# A minibinder on a Brassicaceae kinase domain

The binder covers a surface of helices, strands and loops, where nonpolar and aromatic side chains lie among charged ones. The target is a serine-threonine/tyrosine-protein kinase catalytic domain-containing protein from Brassicaceae, and the binder has 74 residues. Every structure and binding effect described here is predicted by computation, not measured.

Target: MGWMGWWRKKNTEEADVKKRLVQANGEVVLEKLIEYCNGKSNLIKTFSASQILRATDNFSHNNSLILHATGSYQCYKGMLEDRPVLVKKWVIKYSPCSGKTCRDIAISSMVSGHKNFLKLLGCCLEFPNPVIVYEYAQSIMCREKSKYWL

Starting binder: MSDSEDDKKLIKEAKKLVKEAKKDGKTQAELIEEILEKAKPGLAKAAIAVIQFDDFDDFPDDEELEEAILFMKI

Backbone model:
Amino acid sequence: MGWMGWWRKKNTEEADVKKRLVQANGEVVLEKLIEYCNGKSNLIKTFSASQILRATDNFSHNNSLILHATGSYQCYKGMLEDRPVLVKKWVIKYSPCSGKTCRDIAISSMVSGHKNFLKLLGCCLEFPNPVIVYEYAQSIMCREKSKYWL
Amino acid sequence: MSDSEDDKKLIKEAKKLVKEAKKDGKTQAELIEEILEKAKPGLAKAAIAVIQFDDFDDFPDDEELEEAILFMKI
Repeated sequence: MGWMGWWRKKNTEEADVKKRLVQANGEVVLEKLIEYCNGKSNLIKTFSASQILRATDNFSHNNSLILHATGSYQCYKGMLEDRPVLVKKWVIKYSPCSGKTCRDIAISSMVSGHKNFLKLLGCCLEFPNPVIVYEYAQSIMCREKSKYWL
Repeated sequence: MSDSEDDKKLIKEAKKLVKEAKKDGKTQAELIEEILEKAKPGLAKAAIAVIQFDDFDDFPDDEELEEAILFMKI
């Protein structure tokens, strides 16, 4: 097996792994949509892992937002499709627990558009635990500024 | 500080609301729809936070719920 054959085989295996991961996460999201939204939720837009990584500079500390101290999830600011976004990434101690993240996707979809809830823009299923993408609301900007006065 | 005390009151009320809905046999979808339709914004956010953490093995303490509610207020 030559170097060229190895390279093609590696790329095919990575694509297959990503496809299976997206399928598995999508099935769990659907289960949660049935449970929490009775299947009435609209289509949920998906973003690629490359889009999320570019938007957050690979989940860098420079893009990180300190919204709370518990550490249950991490939030990042970023730019996606020329708009500011908030990316939410659950910190899950007891892997594999994509069910908790997929529940959050379903609930976020259900409450999106209602007064005083963040608008869901979509999710990314290409990570072991999906990430959630919201509109970066003006209220987040105001709260970010208030941290400097504490 | 008053915001923290208000959030603690809302969390207590939200936990009661969710517990009573479970006793009444409501589905999660029915509960969420009712919260969105009827609850005031503060209680709605607290109740949705409680639902998000429901059945976690290490259910968060009230401080973790308060911080989750703060995220939803933004």

Replacements are always in the binder. Each mutant is made from, and compared with, the current lead, initially the starting design.

## The Phe117 patch and binder helix 4

Q: What does p.Lys45Leu do in helix 3?

A: It is predicted to be advantageous and becomes the current lead. Lys45 touches target Asn116 and Phe117, hydrogen-bonding to the Asn116 backbone; leucine keeps only Phe117. A nonpolar chain plausibly suits that ring, though helix 4 may contribute, as binder Met72 gains a backbone hydrogen bond with target Leu118.

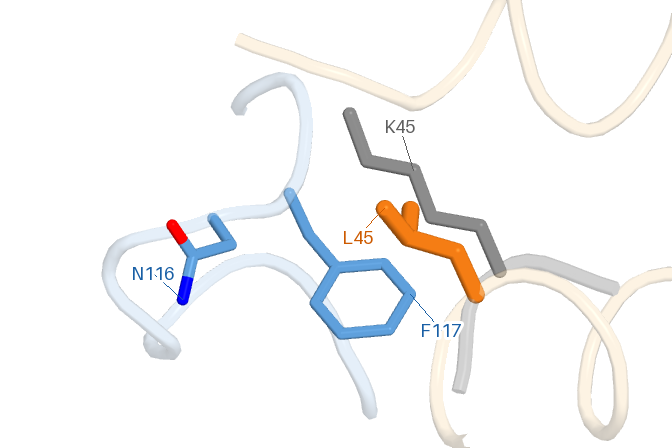
The p.Lys45Leu site with target Asn116 and Phe117, with old side chains gray, new ones orange and target residues blue. Each close-up shows one of several predicted models, with close polar atoms joined by dashes; the discussion ignores those that don't recur across predictions.

Q: Does shortening an acid in helix 4, p.Glu63Asp, matter?

A: It is predicted to be tolerated, and the lead stays. Glutamate rests against target Thr70, which aspartate hardly reaches, so this contact seems to count for little.

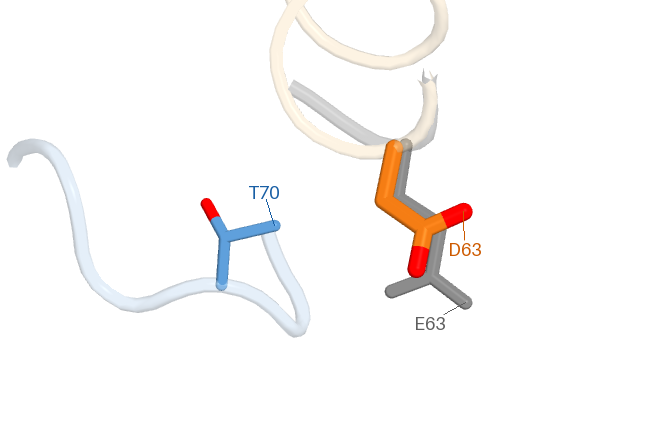
The p.Glu63Asp site beside target Thr70.

Q: What about p.Ile32Ala, p.Glu63Asp, p.Glu66Gln and p.Phe71Ala together?

A: This mutant ranks far lower, with no reliable docking. In the lead, Ile32 meets target Tyr36 and Met110, while Phe71 fits among Tyr73, Cys75, Leu86 and their neighbours. Alanines remove much nonpolar surface, a likely cause, but no replacement is isolated.

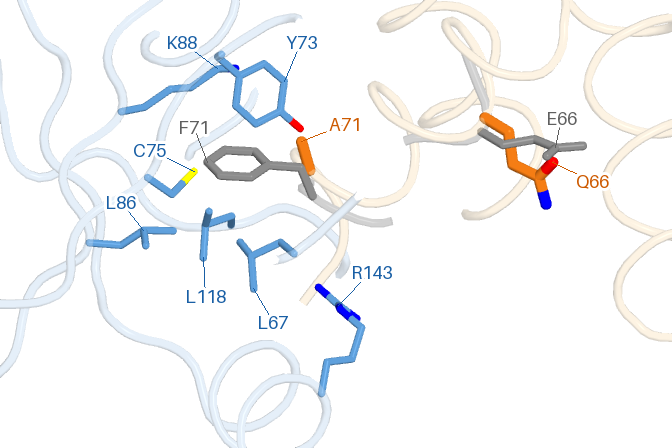
Replacements p.Phe71Ala and p.Glu66Gln, overlaid on the lead's pose, near target Tyr73, Cys75 and Leu86.

Q: How do p.Leu36His, p.Ala44Val, p.Glu64Leu and p.Phe71Met fare?

A: They are predicted to be severely damaging, and the binding mode becomes uncertain. The set puts polar histidine where leucine meets target Met110, Val111 and Phe117, enlarges another Phe117 neighbour, and removes Glu64's hydrogen bond to target Ser72 along with the Phe71 ring. Any of these could contribute.

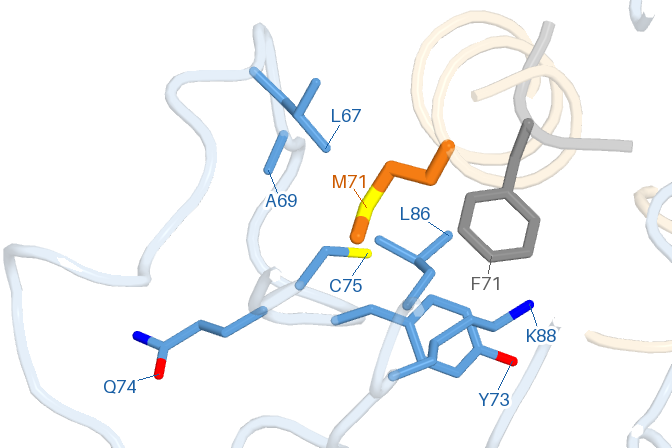
The p.Phe71Met site near target Tyr73, Cys75 and Leu86.

Q: What happens with p.Leu70Gln in helix 4?

A: Computed binding holds about level, and the lead stays. Leucine's packing against target His68 and Arg143 disappears, but the backbone hydrogen bond to Arg143 survives, suggesting little need for a nonpolar side chain here.

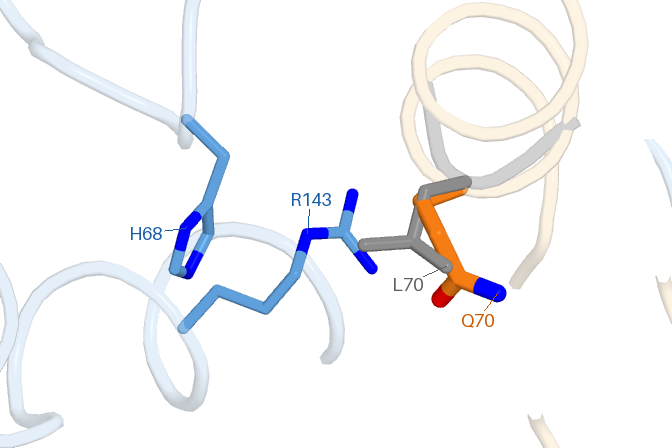
The p.Leu70Gln site with target His68 and Arg143.

## Around Tyr36 and Arg103

Q: Where do p.Gln28Asn, p.Glu63Asn, p.Glu67Ser and p.Met72Val take us?

A: Computed binding goes down sharply. Asn28 loses target Glu35, Ser67 gives up glutamate's hydrogen bond to Thr70, and Val72 lacks methionine's backbone bond with Leu118. The whole binder shifts, taking its Ile32 off target Tyr36, so the loss cannot be assigned to one site.

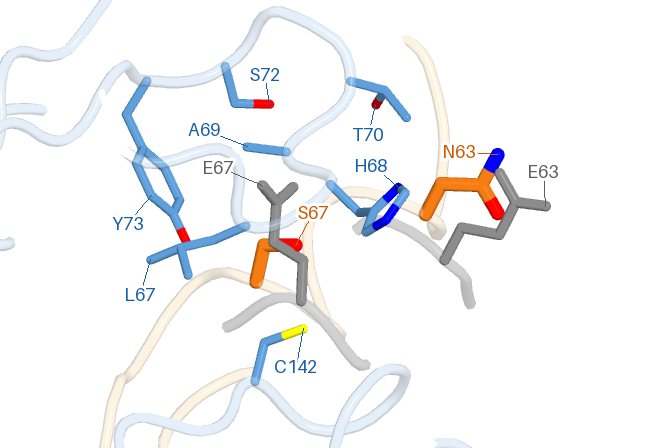
Replacements p.Glu67Ser and p.Glu63Asn near target His68, Thr70 and Tyr73.

Q: And p.Gln28Asp, p.Gln52Ile, p.Glu63Asp and p.Ile74Pro?

A: This mutant ranks higher and becomes the current lead, carrying all four forward. In helix 2, Asp28 leaves target Glu35 and forms a salt bridge with Arg103. In helix 3, Ile52 trades a hydrogen bond to Asp104 for wider packing that includes Trp90. Terminal Pro74 still covers Asn116, Phe117 and Leu118 but, lacking an amide hydrogen, loses the Asn116 backbone bond. Asp63 has no lasting contact. The gain belongs to the set.

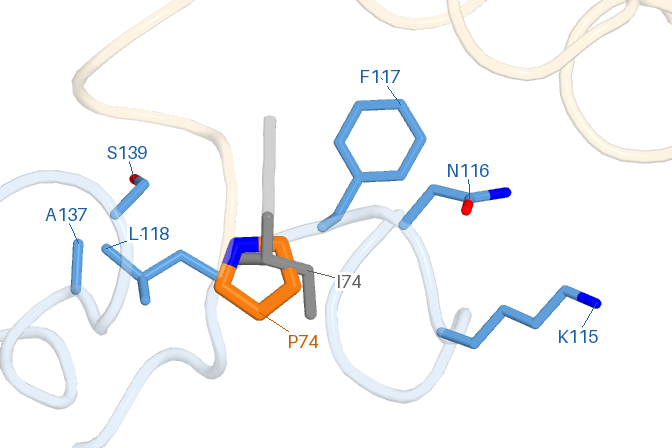
The p.Ile74Pro site near target Asn116, Phe117 and Leu118.

Q: What follows from p.Asp28Asn alone?

A: The mutant is far inferior by the score. Asparagine keeps target Tyr36 and hydrogen-bonds to Glu35, but the Arg103 salt bridge goes, as does binder Ile51's backbone bond to that arginine. Since the two side chains are nearly the same size, charge is probably what matters.

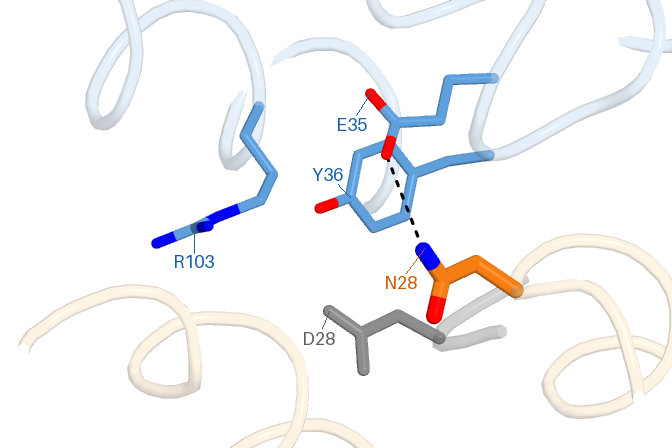
The p.Asp28Asn site with target Glu35, Tyr36 and Arg103.

## The aromatic and aliphatic patches

Q: How does p.Phe53Glu behave in helix 3?

A: Computed binding goes down. Phenylalanine lies against target Ser72, Tyr73 and Trp90, which glutamate only grazes. A charged chain seems a poor partner for those rings, even though binder Asp55 gains a salt bridge with Arg103.

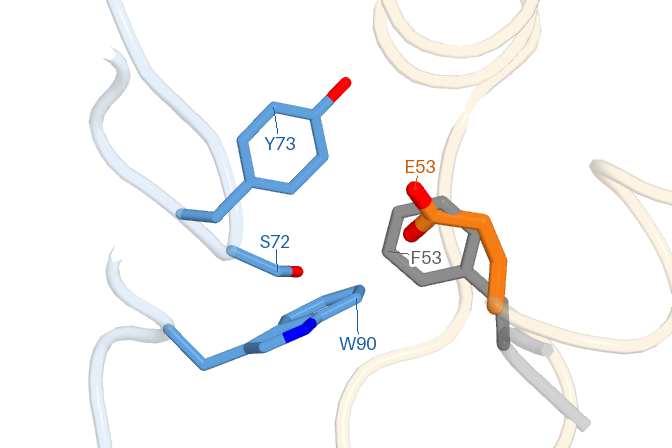
The p.Phe53Glu site with target Ser72, Tyr73 and Trp90.

Q: What of p.Ala29Ile, p.Ile32Met, p.Leu36Gln and p.Ile48Phe?

A: The mutant ranks much lower and finds no dependable placement. The original residues cover the target patch running from Tyr36 through Ile107 and Val111 to Phe117. Added bulk or the polar glutamine may spoil that fit; their effects cannot be separated.

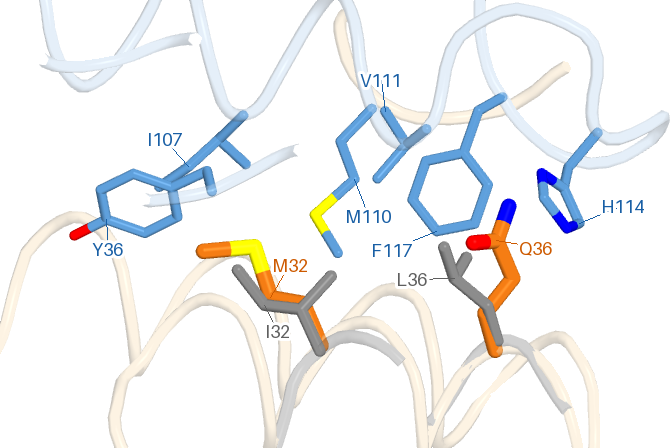
Replacements p.Leu36Gln and p.Ile32Met, overlaid on the lead's pose, near target Tyr36, Met110, Val111 and Phe117.

Q: What is the effect of p.Phe71Leu in helix 4?

A: It is predicted to be tolerated, without displacing the lead. Leucine keeps target Cys75 and picks up Tyr73, while losing Leu65, Leu86 and Ile140. An aromatic ring is apparently optional here.

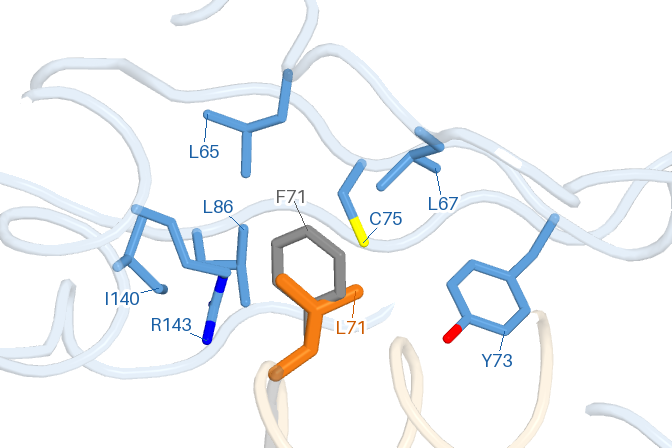
The p.Phe71Leu site among target Leu65, Tyr73, Cys75, Leu86 and Ile140.

Q: And of p.Ile32Tyr in helix 2?

A: It is predicted to be very damaging, leaving no trustworthy complex. Isoleucine nestles among target Tyr36, Ile107 and Met110, and a larger, hydroxyl-bearing ring probably mismatches that site in shape.

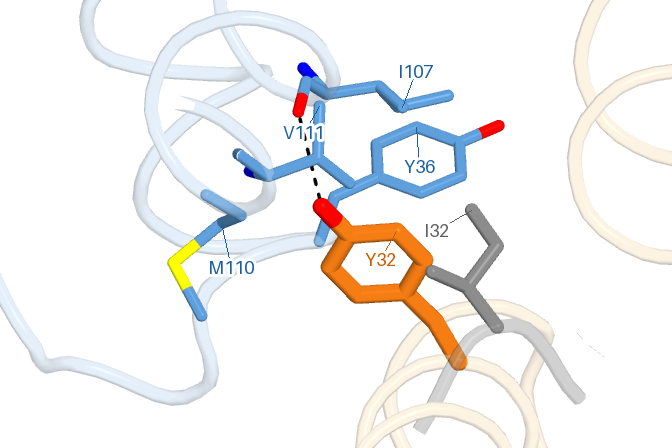
The p.Ile32Tyr site with target Tyr36, Ile107 and Met110.

Q: How about p.Ile32Leu, p.Ala44Lys, p.Glu64Arg and p.Ala68Val?

A: Computed binding falls steeply, and the docking is unresolved. Position 32 changes shape, alanines against target Phe117 and Tyr73 grow, and the acid bonded to Ser72 reverses charge. Crowding is plausible, but leucine itself cannot be singled out.

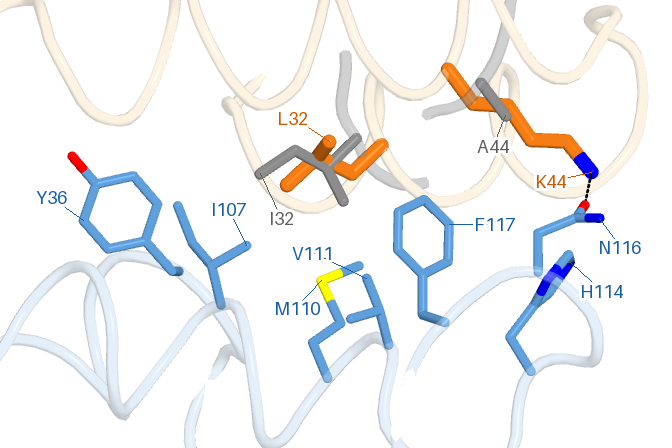
Replacements p.Ile32Leu and p.Ala44Lys, with target Tyr36, Met110 and Phe117.

## The target's loops and neighbouring sites

Q: What comes of p.Asp28Met, p.Leu36Met, p.Glu67Ile and p.Pro74Ile?

A: This mutant is inferior by the score. Met36 keeps leucine's partners and Ile74 regains the backbone bond with target Asn116, but Met28 cannot pair with Arg103, and Ile67 loses the hydrogen bond to His68. The missing salt bridge echoes p.Asp28Asn, although it is not isolated here.

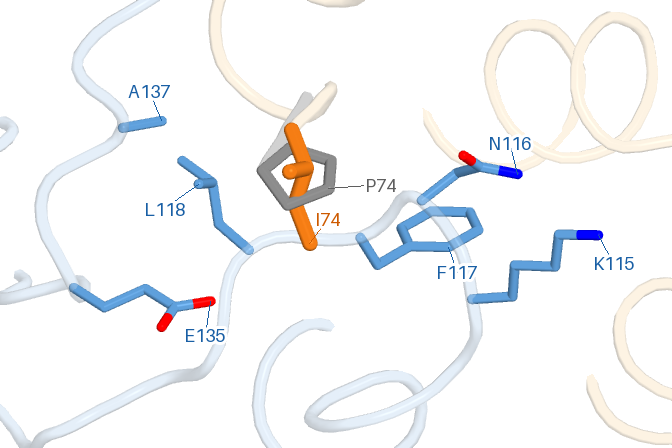
The p.Pro74Ile site near target Asn116, Phe117 and Leu118.

Q: What do p.Ala29Ser, p.Leu45Tyr, p.Phe53Tyr and p.Phe56Tyr yield?

A: The mutant ranks far lower. Binder Ser29, Tyr45 and Tyr53 add hydrogen bonds to target Tyr36, Asn116 and Tyr73 respectively, while Tyr56 keeps Trp90 and Lys100. These contacts do not explain the drop; stripping water from the new hydroxyls may cost more than their bonds repay.

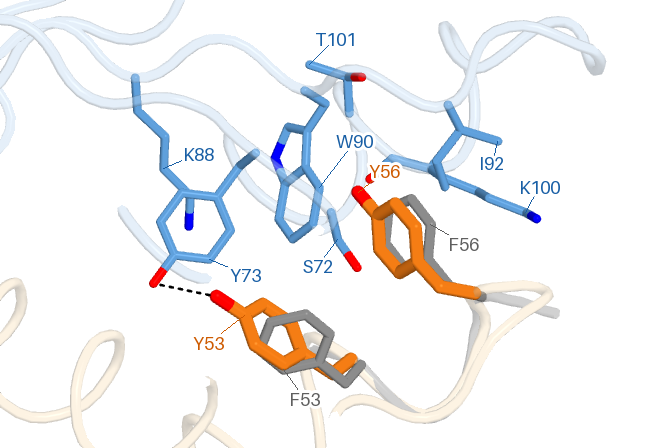
Replacements p.Phe56Tyr and p.Phe53Tyr near target Tyr73, Trp90 and Lys100.

Q: What happens with p.Glu33Lys, p.Leu45His, p.Glu67Gln and p.Leu70Asp?

A: The set is predicted to be tolerated, and the lead stays. Asp70 adds a salt bridge with target Arg143, and His45 bonds to the Asn116 backbone while keeping Phe117. Meanwhile, Lys33 scarcely reaches Met110 and Gln67 loses the His68 bond. Gains and losses may cancel, or each may be small.

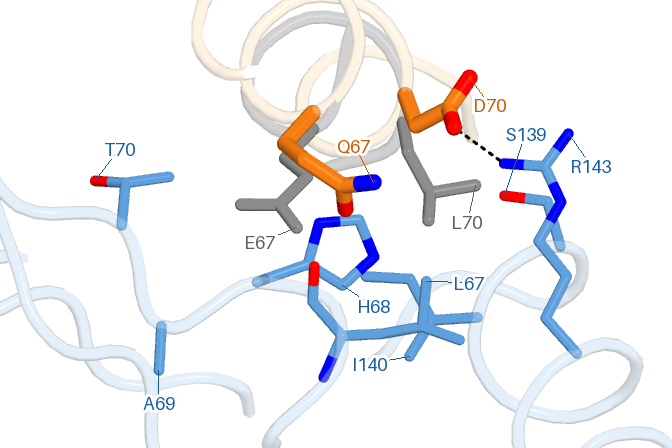
Replacements p.Glu67Gln and p.Leu70Asp near target Leu67, His68 and Arg143.

## What this target wants

The best design carries p.Gln28Asp, p.Lys45Leu, p.Gln52Ile, p.Glu63Asp and p.Ile74Pro. It ranks far higher than the start, and its interface is predicted with confidence.

Final binder: MSDSEDDKKLIKEAKKLVKEAKKDGKTDAELIEEILEKAKPGLALAAIAVIIFDDFDDFPDDDELEEAILFMKP

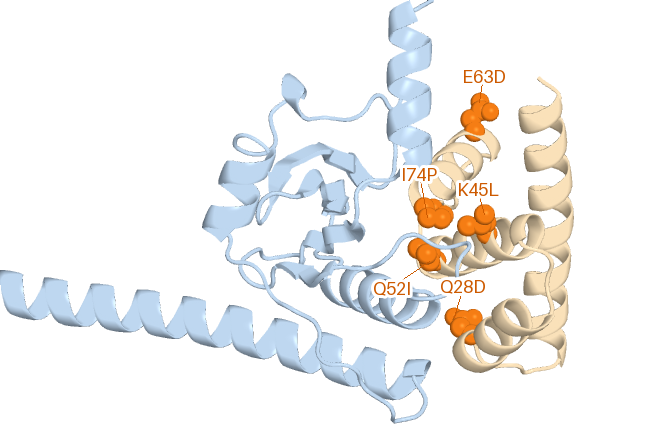
The final complex, with the target pale blue, the binder pale orange and side chains that differ from the start as orange spheres.

The predictions most clearly favor an acid at binder position 28 facing target Arg103, isoleucine at 32 against Tyr36, Ile107 and Met110, and phenylalanine at 53 against Tyr73 and Trp90. They prefer leucine to lysine at 45, beside Phe117, and accept phenylalanine or leucine at 71, beside Cys75.

With support only from combined replacements, they also favor nonpolar Leu36, Ile48 and Ile52, small Ala44 and Ala68, and Glu64 bonded to target Ser72. Positions 63 and 70 look permissive.

The predictions disfavor neutralizing Asp28, putting tyrosine at 32 or an acid at 53, and altering several closely packed residues at once. Extra hydrogen bonds alone do not guarantee better computed binding.